Nanobody design against a lactococcin 972 family bacteriocin

The starting design is a 113-residue nanobody (VHH) that sits across the strands, loops and a helical patch of a lactococcin 972 family bacteriocin from Eubacteriales.

Starting design: EVQLVESGGGVVQPGGSLRLSCVASRIDYKLKFVAWYRQTPGNQRDWLATIYPEIPATYADSVKGRFTVSRDNAKNTVYLQMNSLRPEDTALYYCRDFVYDYWGQGTLVTVSS

Target: MNLKKIGAILTIGGMVISGSYATLSYADNEIGHGSEIITEQVTRKITSGNYDGGYWIRGKSDSNKVVSKYKHYTASKWRASTTNGTGSYHDGGWKTPDKNDNRSLSVSEKLTWTSSGVNKANYDYQK

This is the structural model for those sequences.
Amino acid sequence: MNLKKIGAILTIGGMVISGSYATLSYADNEIGHGSEIITEQVTRKITSGNYDGGYWIRGKSDSNKVVSKYKHYTASKWRASTTNGTGSYHDGGWKTPDKNDNRSLSVSEKLTWTSSGVNKANYDYQK
Amino acid sequence: EVQLVESGGGVVQPGGSLRLSCVASRIDYKLKFVAWYRQTPGNQRDWLATIYPEIPATYADSVKGRFTVSRDNAKNTVYLQMNSLRPEDTALYYCRDFVYDYWGQGTLVTVSS
């Protein structure tokens, strides 16, 4: 439990946590993030698996794009995003629960992977 | 290169049942995040059901209660069990893998008397 004993924030609003105890841990525990640097790979270039209560697909596509795709199983919203070595950014948009994965899977796959700089795949969610 | 292969389509009377199968063309490609679609001539593909690695499958309202998606990990096969078939279920049925966005070529289901 690390950060949630700092104090309540729900009654104060905003993203900053301060104040009392009770049930506050929620502001920090309600937001999650993951990131992976996408490097050149010799074999299968996209990996996937369960991460933080969602399914995360990430890597470099056959068309040399930085890929992040994410769907959270229980969160209220989630988002996949990418950056490449030029500093460009793209995200697949915030998604909410929906039975049809065409509408609920967040997909970022527009940026060209670059041999210089840092290429990253990311996901975010809010419980 | 991986292709998905659907099978199990055919002709059946209204009220009948069929089970479709989806496999990958390479044995080392594990199917984890897969959906079923169907398409009639002149229309876009309609989503039917999705199976996930660890949570219950989801279904379109038009097939809920009649269709069930399942998986056999030992055979690396995803199934679509179709019961209480109706003439409007006549279509070309496809599976899709979301990891690399692979599709199959489809298997035809015809429901007619």

All structures are predicted, and each outcome comes from comparing computed interfaces, with nothing measured. Numbering is sequential along each chain.

In CDR3, Phe98, Val99 and Tyr100 lie against target Leu105, Ile57 and Ile46, while binder Asp101 forms a salt bridge with target Lys69. CDR1 residue Phe33 rests on target Tyr55. CDR2 residues Thr50 and Tyr52 hydrogen-bond to the target's own Asp101, and the framework meets target Lys99, Asn100 and Asn102. This design is the first incumbent, and each incumbent stays until a candidate beats it.

1. Note on R96F with Y100F: the pair weakens predicted affinity. Binder Arg96 gives up its hydrogen bond to target Asn102. Phe100 still touches target Ile46 but, lacking a hydroxyl, no longer bonds to the backbone of target Lys45 and Ile46. Either loss could be responsible.

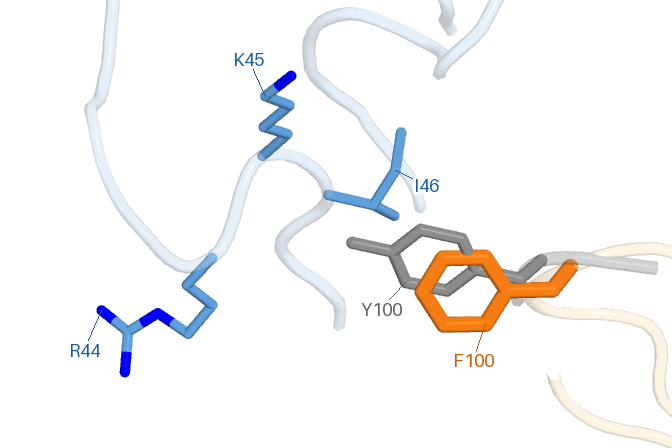
Y100F beside target Arg44, Lys45 and Ile46, with the old side chain gray, the new one orange and target residues blue. In every panel, a dashed line is a polar contact in that particular model; some don't hold up in repeat predictions, and the text doesn't count them.

2. The E54K and T58E candidate falls far below the incumbent in modelled binding. Binder Glu54 had hydrogen-bonded to target Asn50, and Thr58 had grazed target Lys99. The candidate has no reliable placement, so the effects of the two altered charges cannot be traced.

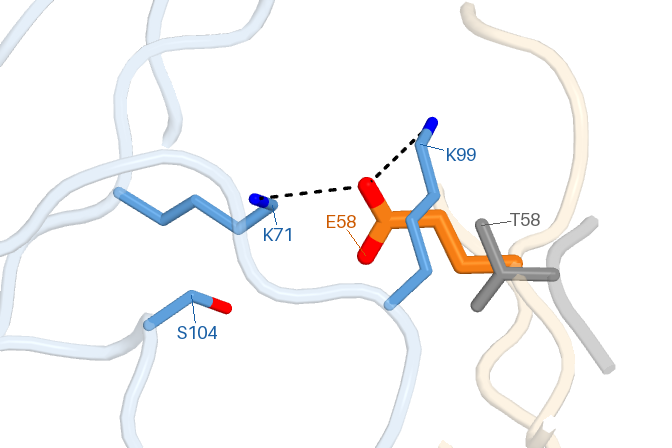
T58E with target Lys71, Lys99 and Ser104.

3. In our computational screen, F98N with V99H is predicted to weaken binding greatly. No dependable complex emerges. Binder Phe98 had covered target Asp101 and Leu105, and Val99 target Ser48 and Ile57, so polar replacements probably suit this partly hydrophobic surface poorly.

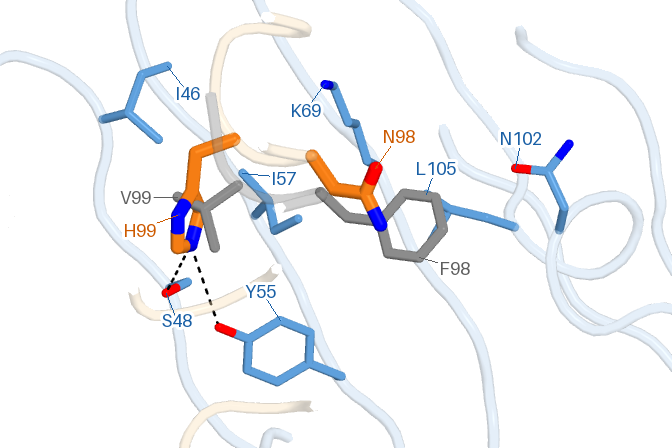
F98N and V99H among target Ile46, Ser48, Ile57, Lys69 and Leu105.

4. With F33W, binding is expected to decrease relative to the incumbent. The larger ring keeps target Tyr55 and Asp101, adds a hydrogen bond to the latter, and reaches target Ile57, Lys71 and Leu105. These gains do not explain the decline, though crowding might.

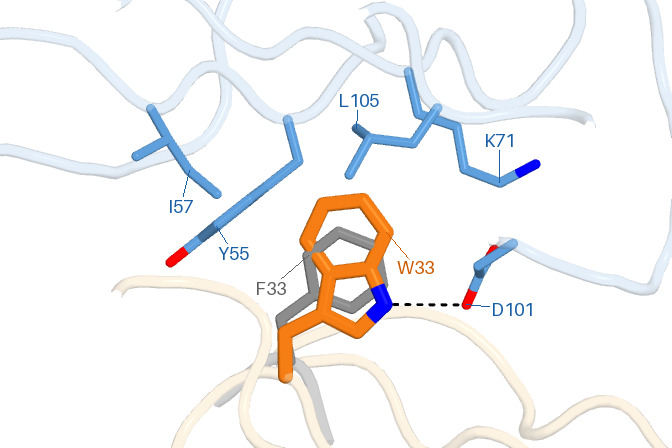
F33W with target Tyr55, Ile57, Lys71, Asp101 and Leu105.

5. Note on F98N alone: it sharply weakens predicted affinity, leaving the binder's position uncertain. Asparagine could in principle keep the backbone hydrogen bond to target Lys69, which suggests that the ring's packing against target Asp101 and Leu105 is what matters.

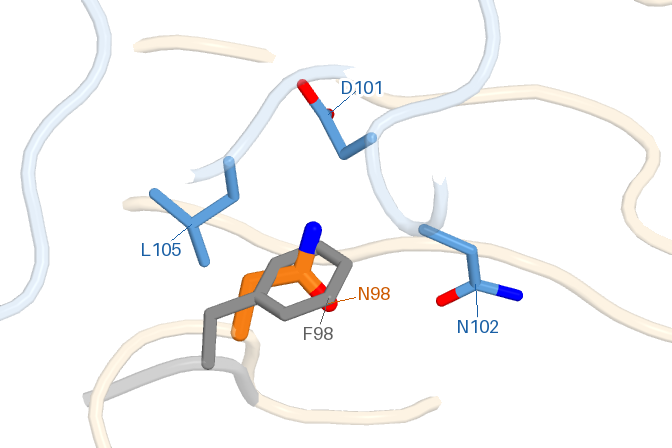
F98N, overlaid on the incumbent's pose, with target Asp101, Asn102 and Leu105.

6. The V99A candidate's computed binding trails the incumbent's by a wide margin. No trustworthy arrangement is found. Alanine is still nonpolar, but is probably too short to fill the space valine occupies against target Ser48 and Ile57.

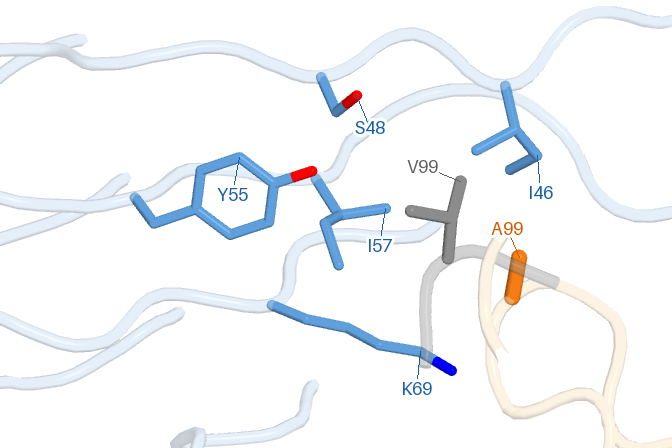
V99A with target Ile46, Ser48 and Ile57.

7. In our screen, F33N is predicted to weaken binding severely. The binder no longer docks convincingly. An amide presumably cannot replace the nonpolar surface that binder Phe33 offers to the ring of target Tyr55.

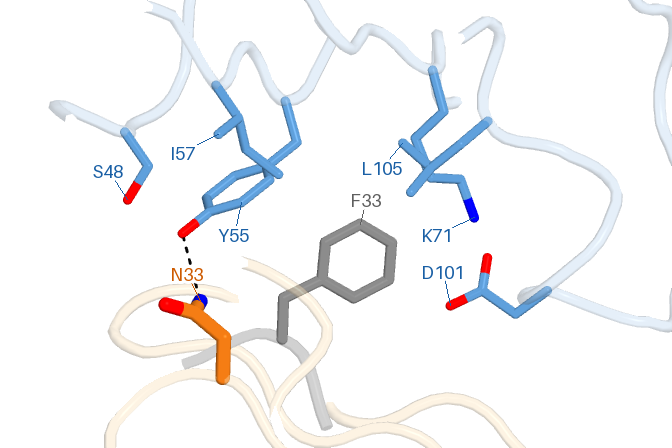
F33N near target Tyr55, Ile57, Asp101 and Leu105.

8. Once Y100W is introduced, binding is expected to drop far below the incumbent's. Binder Tyr100 had both leaned on target Ile46 and hydrogen-bonded to the nearby target backbone. The bulkier indole may be unable to do both, although the new geometry is unresolved.

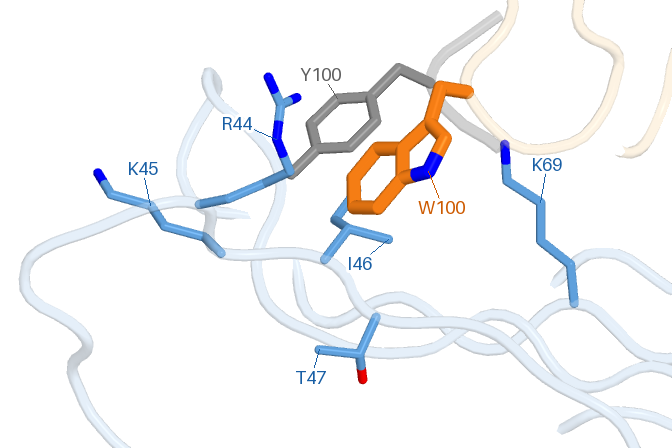
Y100W, overlaid on the incumbent's pose, with target Lys45, Ile46 and Thr47.

9. Note on Y59K with V99T: predicted affinity weakens. Binder residue 59 loses a glancing contact with target Lys99, and Thr99 touches target Ile46 in place of Ser48 and Ile57. Threonine resembles valine in shape, so its polarity may be unwelcome, but neither change is isolated.

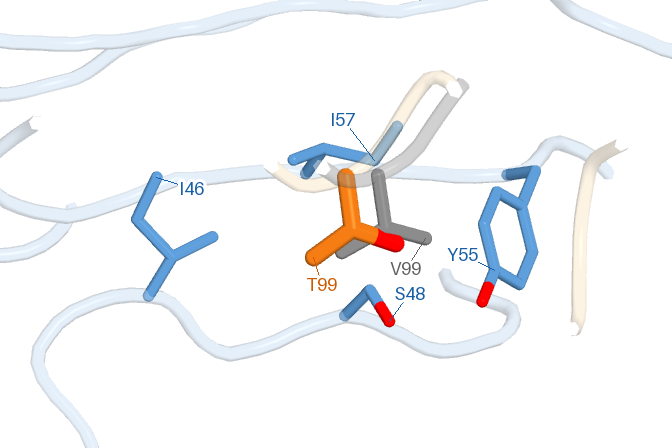
V99T with target Ile46, Ser48, Tyr55 and Ile57.

10. The Y52E candidate underperforms the incumbent in predicted binding. Glu52 gains a salt bridge with target Lys71, and binder Val99 a backbone hydrogen bond to target Lys69. However, binder residues 50 and 52 both lose their hydrogen bonds to target Asp101, plausibly because the new carboxylate repels it.

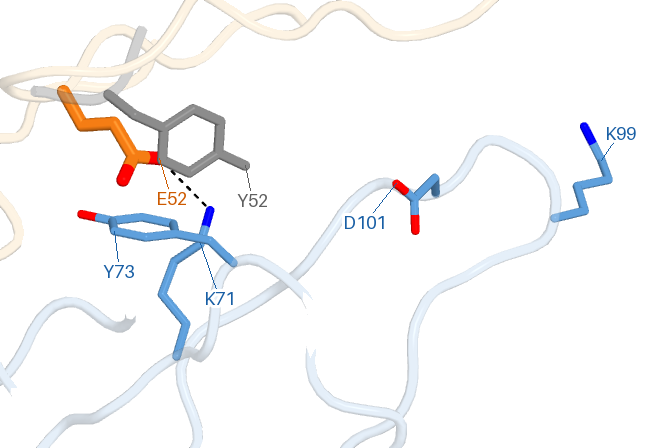
Y52E with target Lys71, Tyr73, Lys99 and Asp101.

11. Our screen predicts that F33Y with Y100W greatly weakens binding. The contacts with target Tyr55 and Ile46 cannot be followed, because the complex is too uncertain. Y100W alone does comparable damage, so little can be learned about tyrosine at binder position 33.

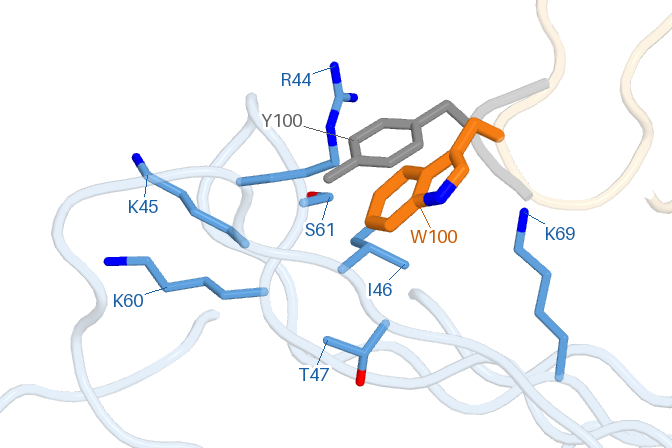
Y100W, overlaid on the incumbent's pose, near target Lys45, Ile46 and Lys69.

12. With F33E and I55L, binding is expected to decrease steeply, and no clear binding mode remains. Leucine is a mild substitution beside target Tyr73. The likelier cause is Glu33, which would put a negative charge where a ring had touched target Tyr55 and Asp101.

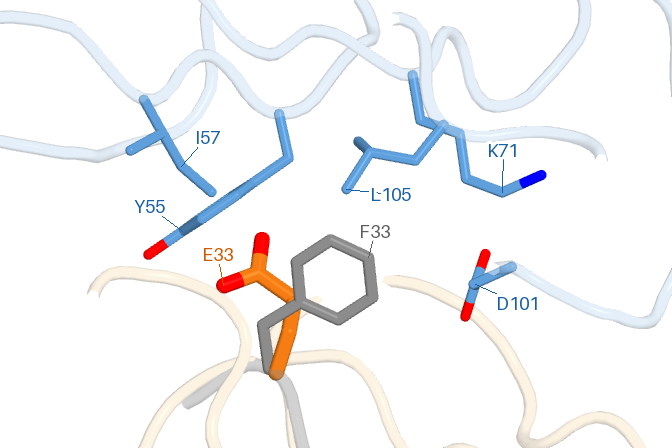
F33E, overlaid on the incumbent's pose, with target Tyr55, Ile57 and Asp101.

13. Note on P53M with Y100F: predicted affinity is much weaker, and the binder's orientation is in doubt. The pair removes a rigid proline resting on target Tyr55 and the hydroxyl that reaches the target backbone. Both may contribute.

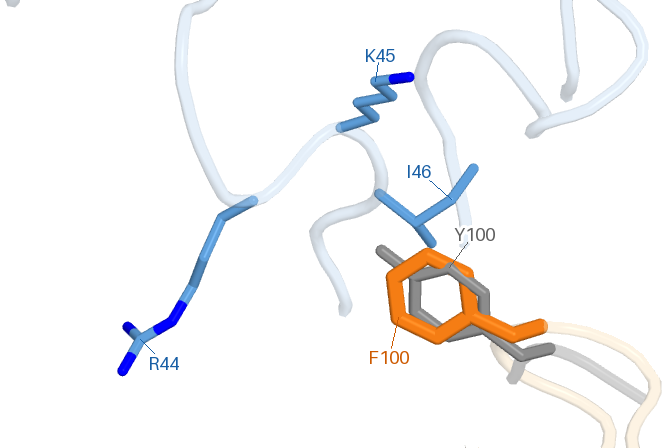
Y100F with target Arg44, Lys45 and Ile46.

14. The I55M candidate's modelled binding roughly parallels the incumbent's, and the change is not kept. Methionine meets target Tyr73 as isoleucine does. Elsewhere, binder Trp47 trades target Lys99 for Asn102, and binder Arg96 loses its bond to that asparagine. Binder Glu1 no longer sits near the like-charged target Asp62, and these shifts may cancel out.

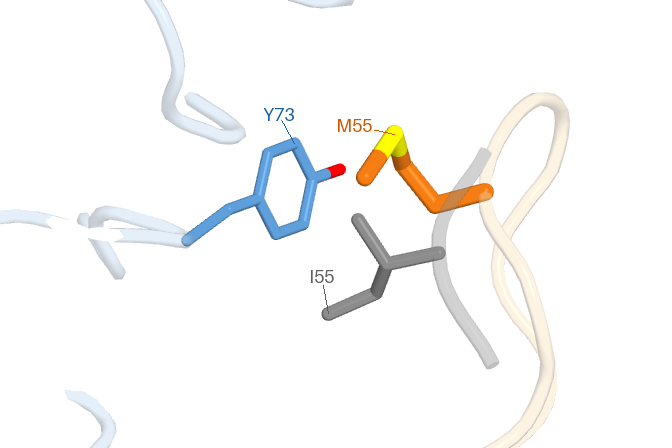
I55M beside target Tyr73.

15. In our screen, I55V with A57P is predicted to strengthen binding. Binder Val55 keeps the contact with target Tyr73, and residue 57 has no lasting contact before or after. The contacts do not explain the gain, though proline may stiffen CDR2. Both changes enter the new incumbent.

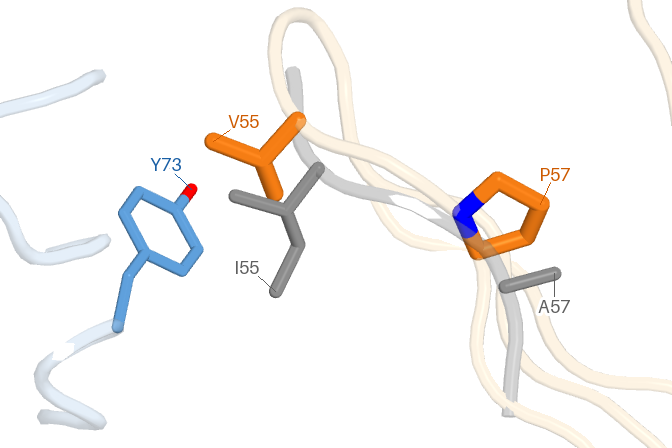
I55V and A57P with target Tyr73.

16. Once Y52F and V99P are added, binding is expected to fall far below the new incumbent's. No credible complex results. Phe52 lacks the hydroxyl that bonds to target Asp101, while Pro99 removes a backbone NH and may distort CDR3 against target Ile46, Ser48 and Ile57.

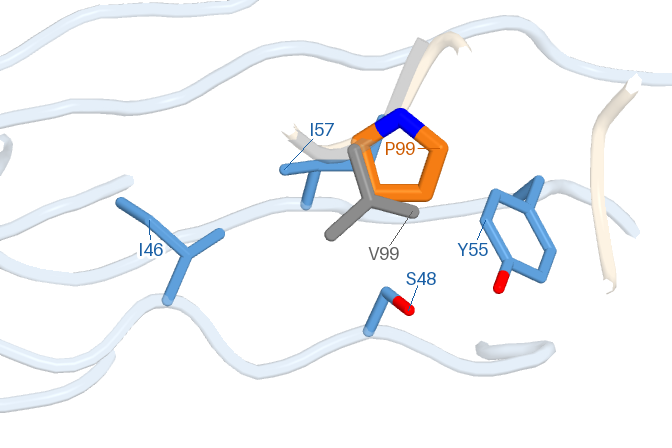
V99P, overlaid on the incumbent's pose, with target Ile46, Ser48, Tyr55 and Ile57.

17. Note on T50P with P53L: predicted affinity drops heavily, and the binder cannot be placed reliably. In the incumbent, Thr50 only brushes target Asp101, and Pro53 lies on target Tyr55. Adding one proline and removing another may reshape CDR2.

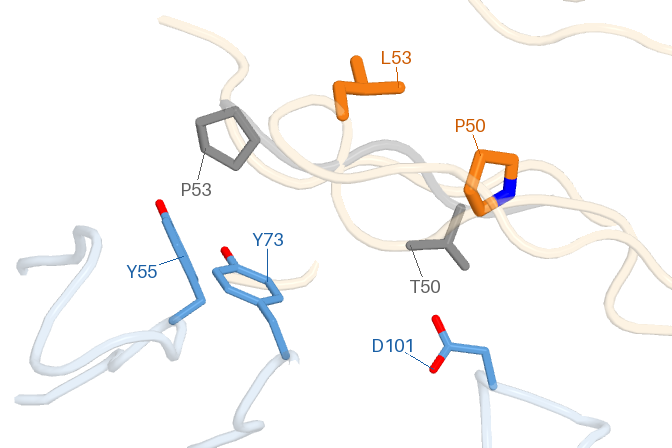
T50P and P53L, overlaid on the incumbent's pose, with target Tyr55, Tyr73 and Asp101.

18. The P53T and T58Y candidate outperforms the incumbent in computed binding. Binder residue 53 exchanges contact with target Tyr55 for a hydrogen bond to target Asn50. Residue 58 loses the hydrogen bond it makes to target Asp101 in the incumbent, but its new ring lies against both that residue and target Lys71. Binder Tyr52 and Glu54 also gain packing with target Tyr55 and Asn50, respectively. A broader CDR2 footprint may explain the gain, and both changes carry forward.

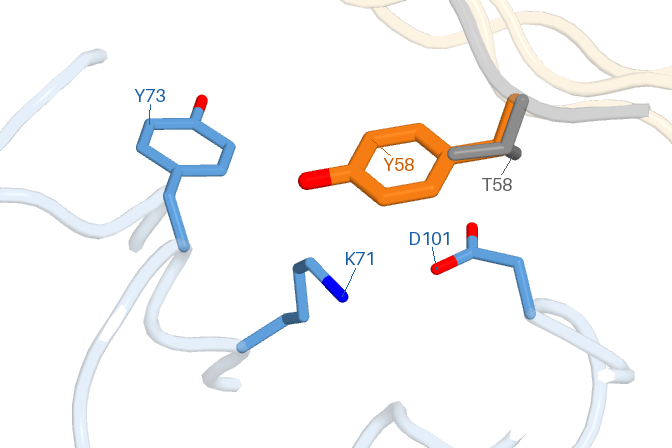
T58Y with target Lys71, Tyr73 and Asp101.

19. In our screen, F33V is predicted to strengthen binding, and it is kept. Valine retains target Tyr55 but gives up target Ile57 and Leu105, and binder Val99 loses target Ser48. These losses do not explain the improvement. A compact nonpolar side chain may simply fit more easily, which agrees with the tryptophan and asparagine results in the earlier background.

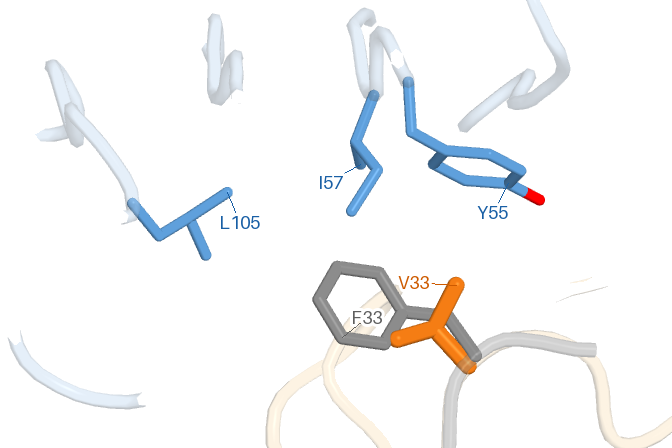
F33V with target Tyr55, Ile57 and Leu105.

The best design carries F33V, P53T, I55V, A57P and T58Y. It is predicted to bind far better than the start, and its interface is modelled with confidence.

Final design: EVQLVESGGGVVQPGGSLRLSCVASRIDYKLKVVAWYRQTPGNQRDWLATIYTEVPPYYADSVKGRFTVSRDNAKNTVYLQMNSLRPEDTALYYCRDFVYDYWGQGTLVTVSS

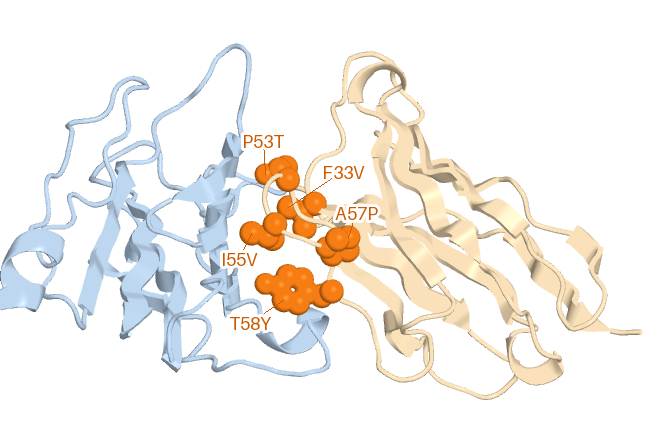
The final complex, with the target pale blue, the binder pale orange and the changed side chains as orange spheres.

Against this target, the predictions favor keeping the CDR3 core: Phe98 on target Leu105, Val99 on target Ile46 and Ile57, and Tyr100 bonded to the backbone of target Ile46. Backbone hydrogen bonds and binder Asp101 hold target Lys69, while binder Tyr37 and Arg96 bond to target Asn102. At binder position 33, a small hydrophobic side chain facing target Tyr55 fares best.

In CDR2, they favor hydroxyls at positions 50 and 52 for target Asp101, and a nonpolar residue at 55 for target Tyr73. Val55 with Pro57, and Thr53 with Tyr58, are supported only as pairs. The predictions argue against shrinking binder residue 99, putting a small polar side chain at 33 or 98, using tryptophan at 33 or 100, and placing an acid at 52 beside target Asp101.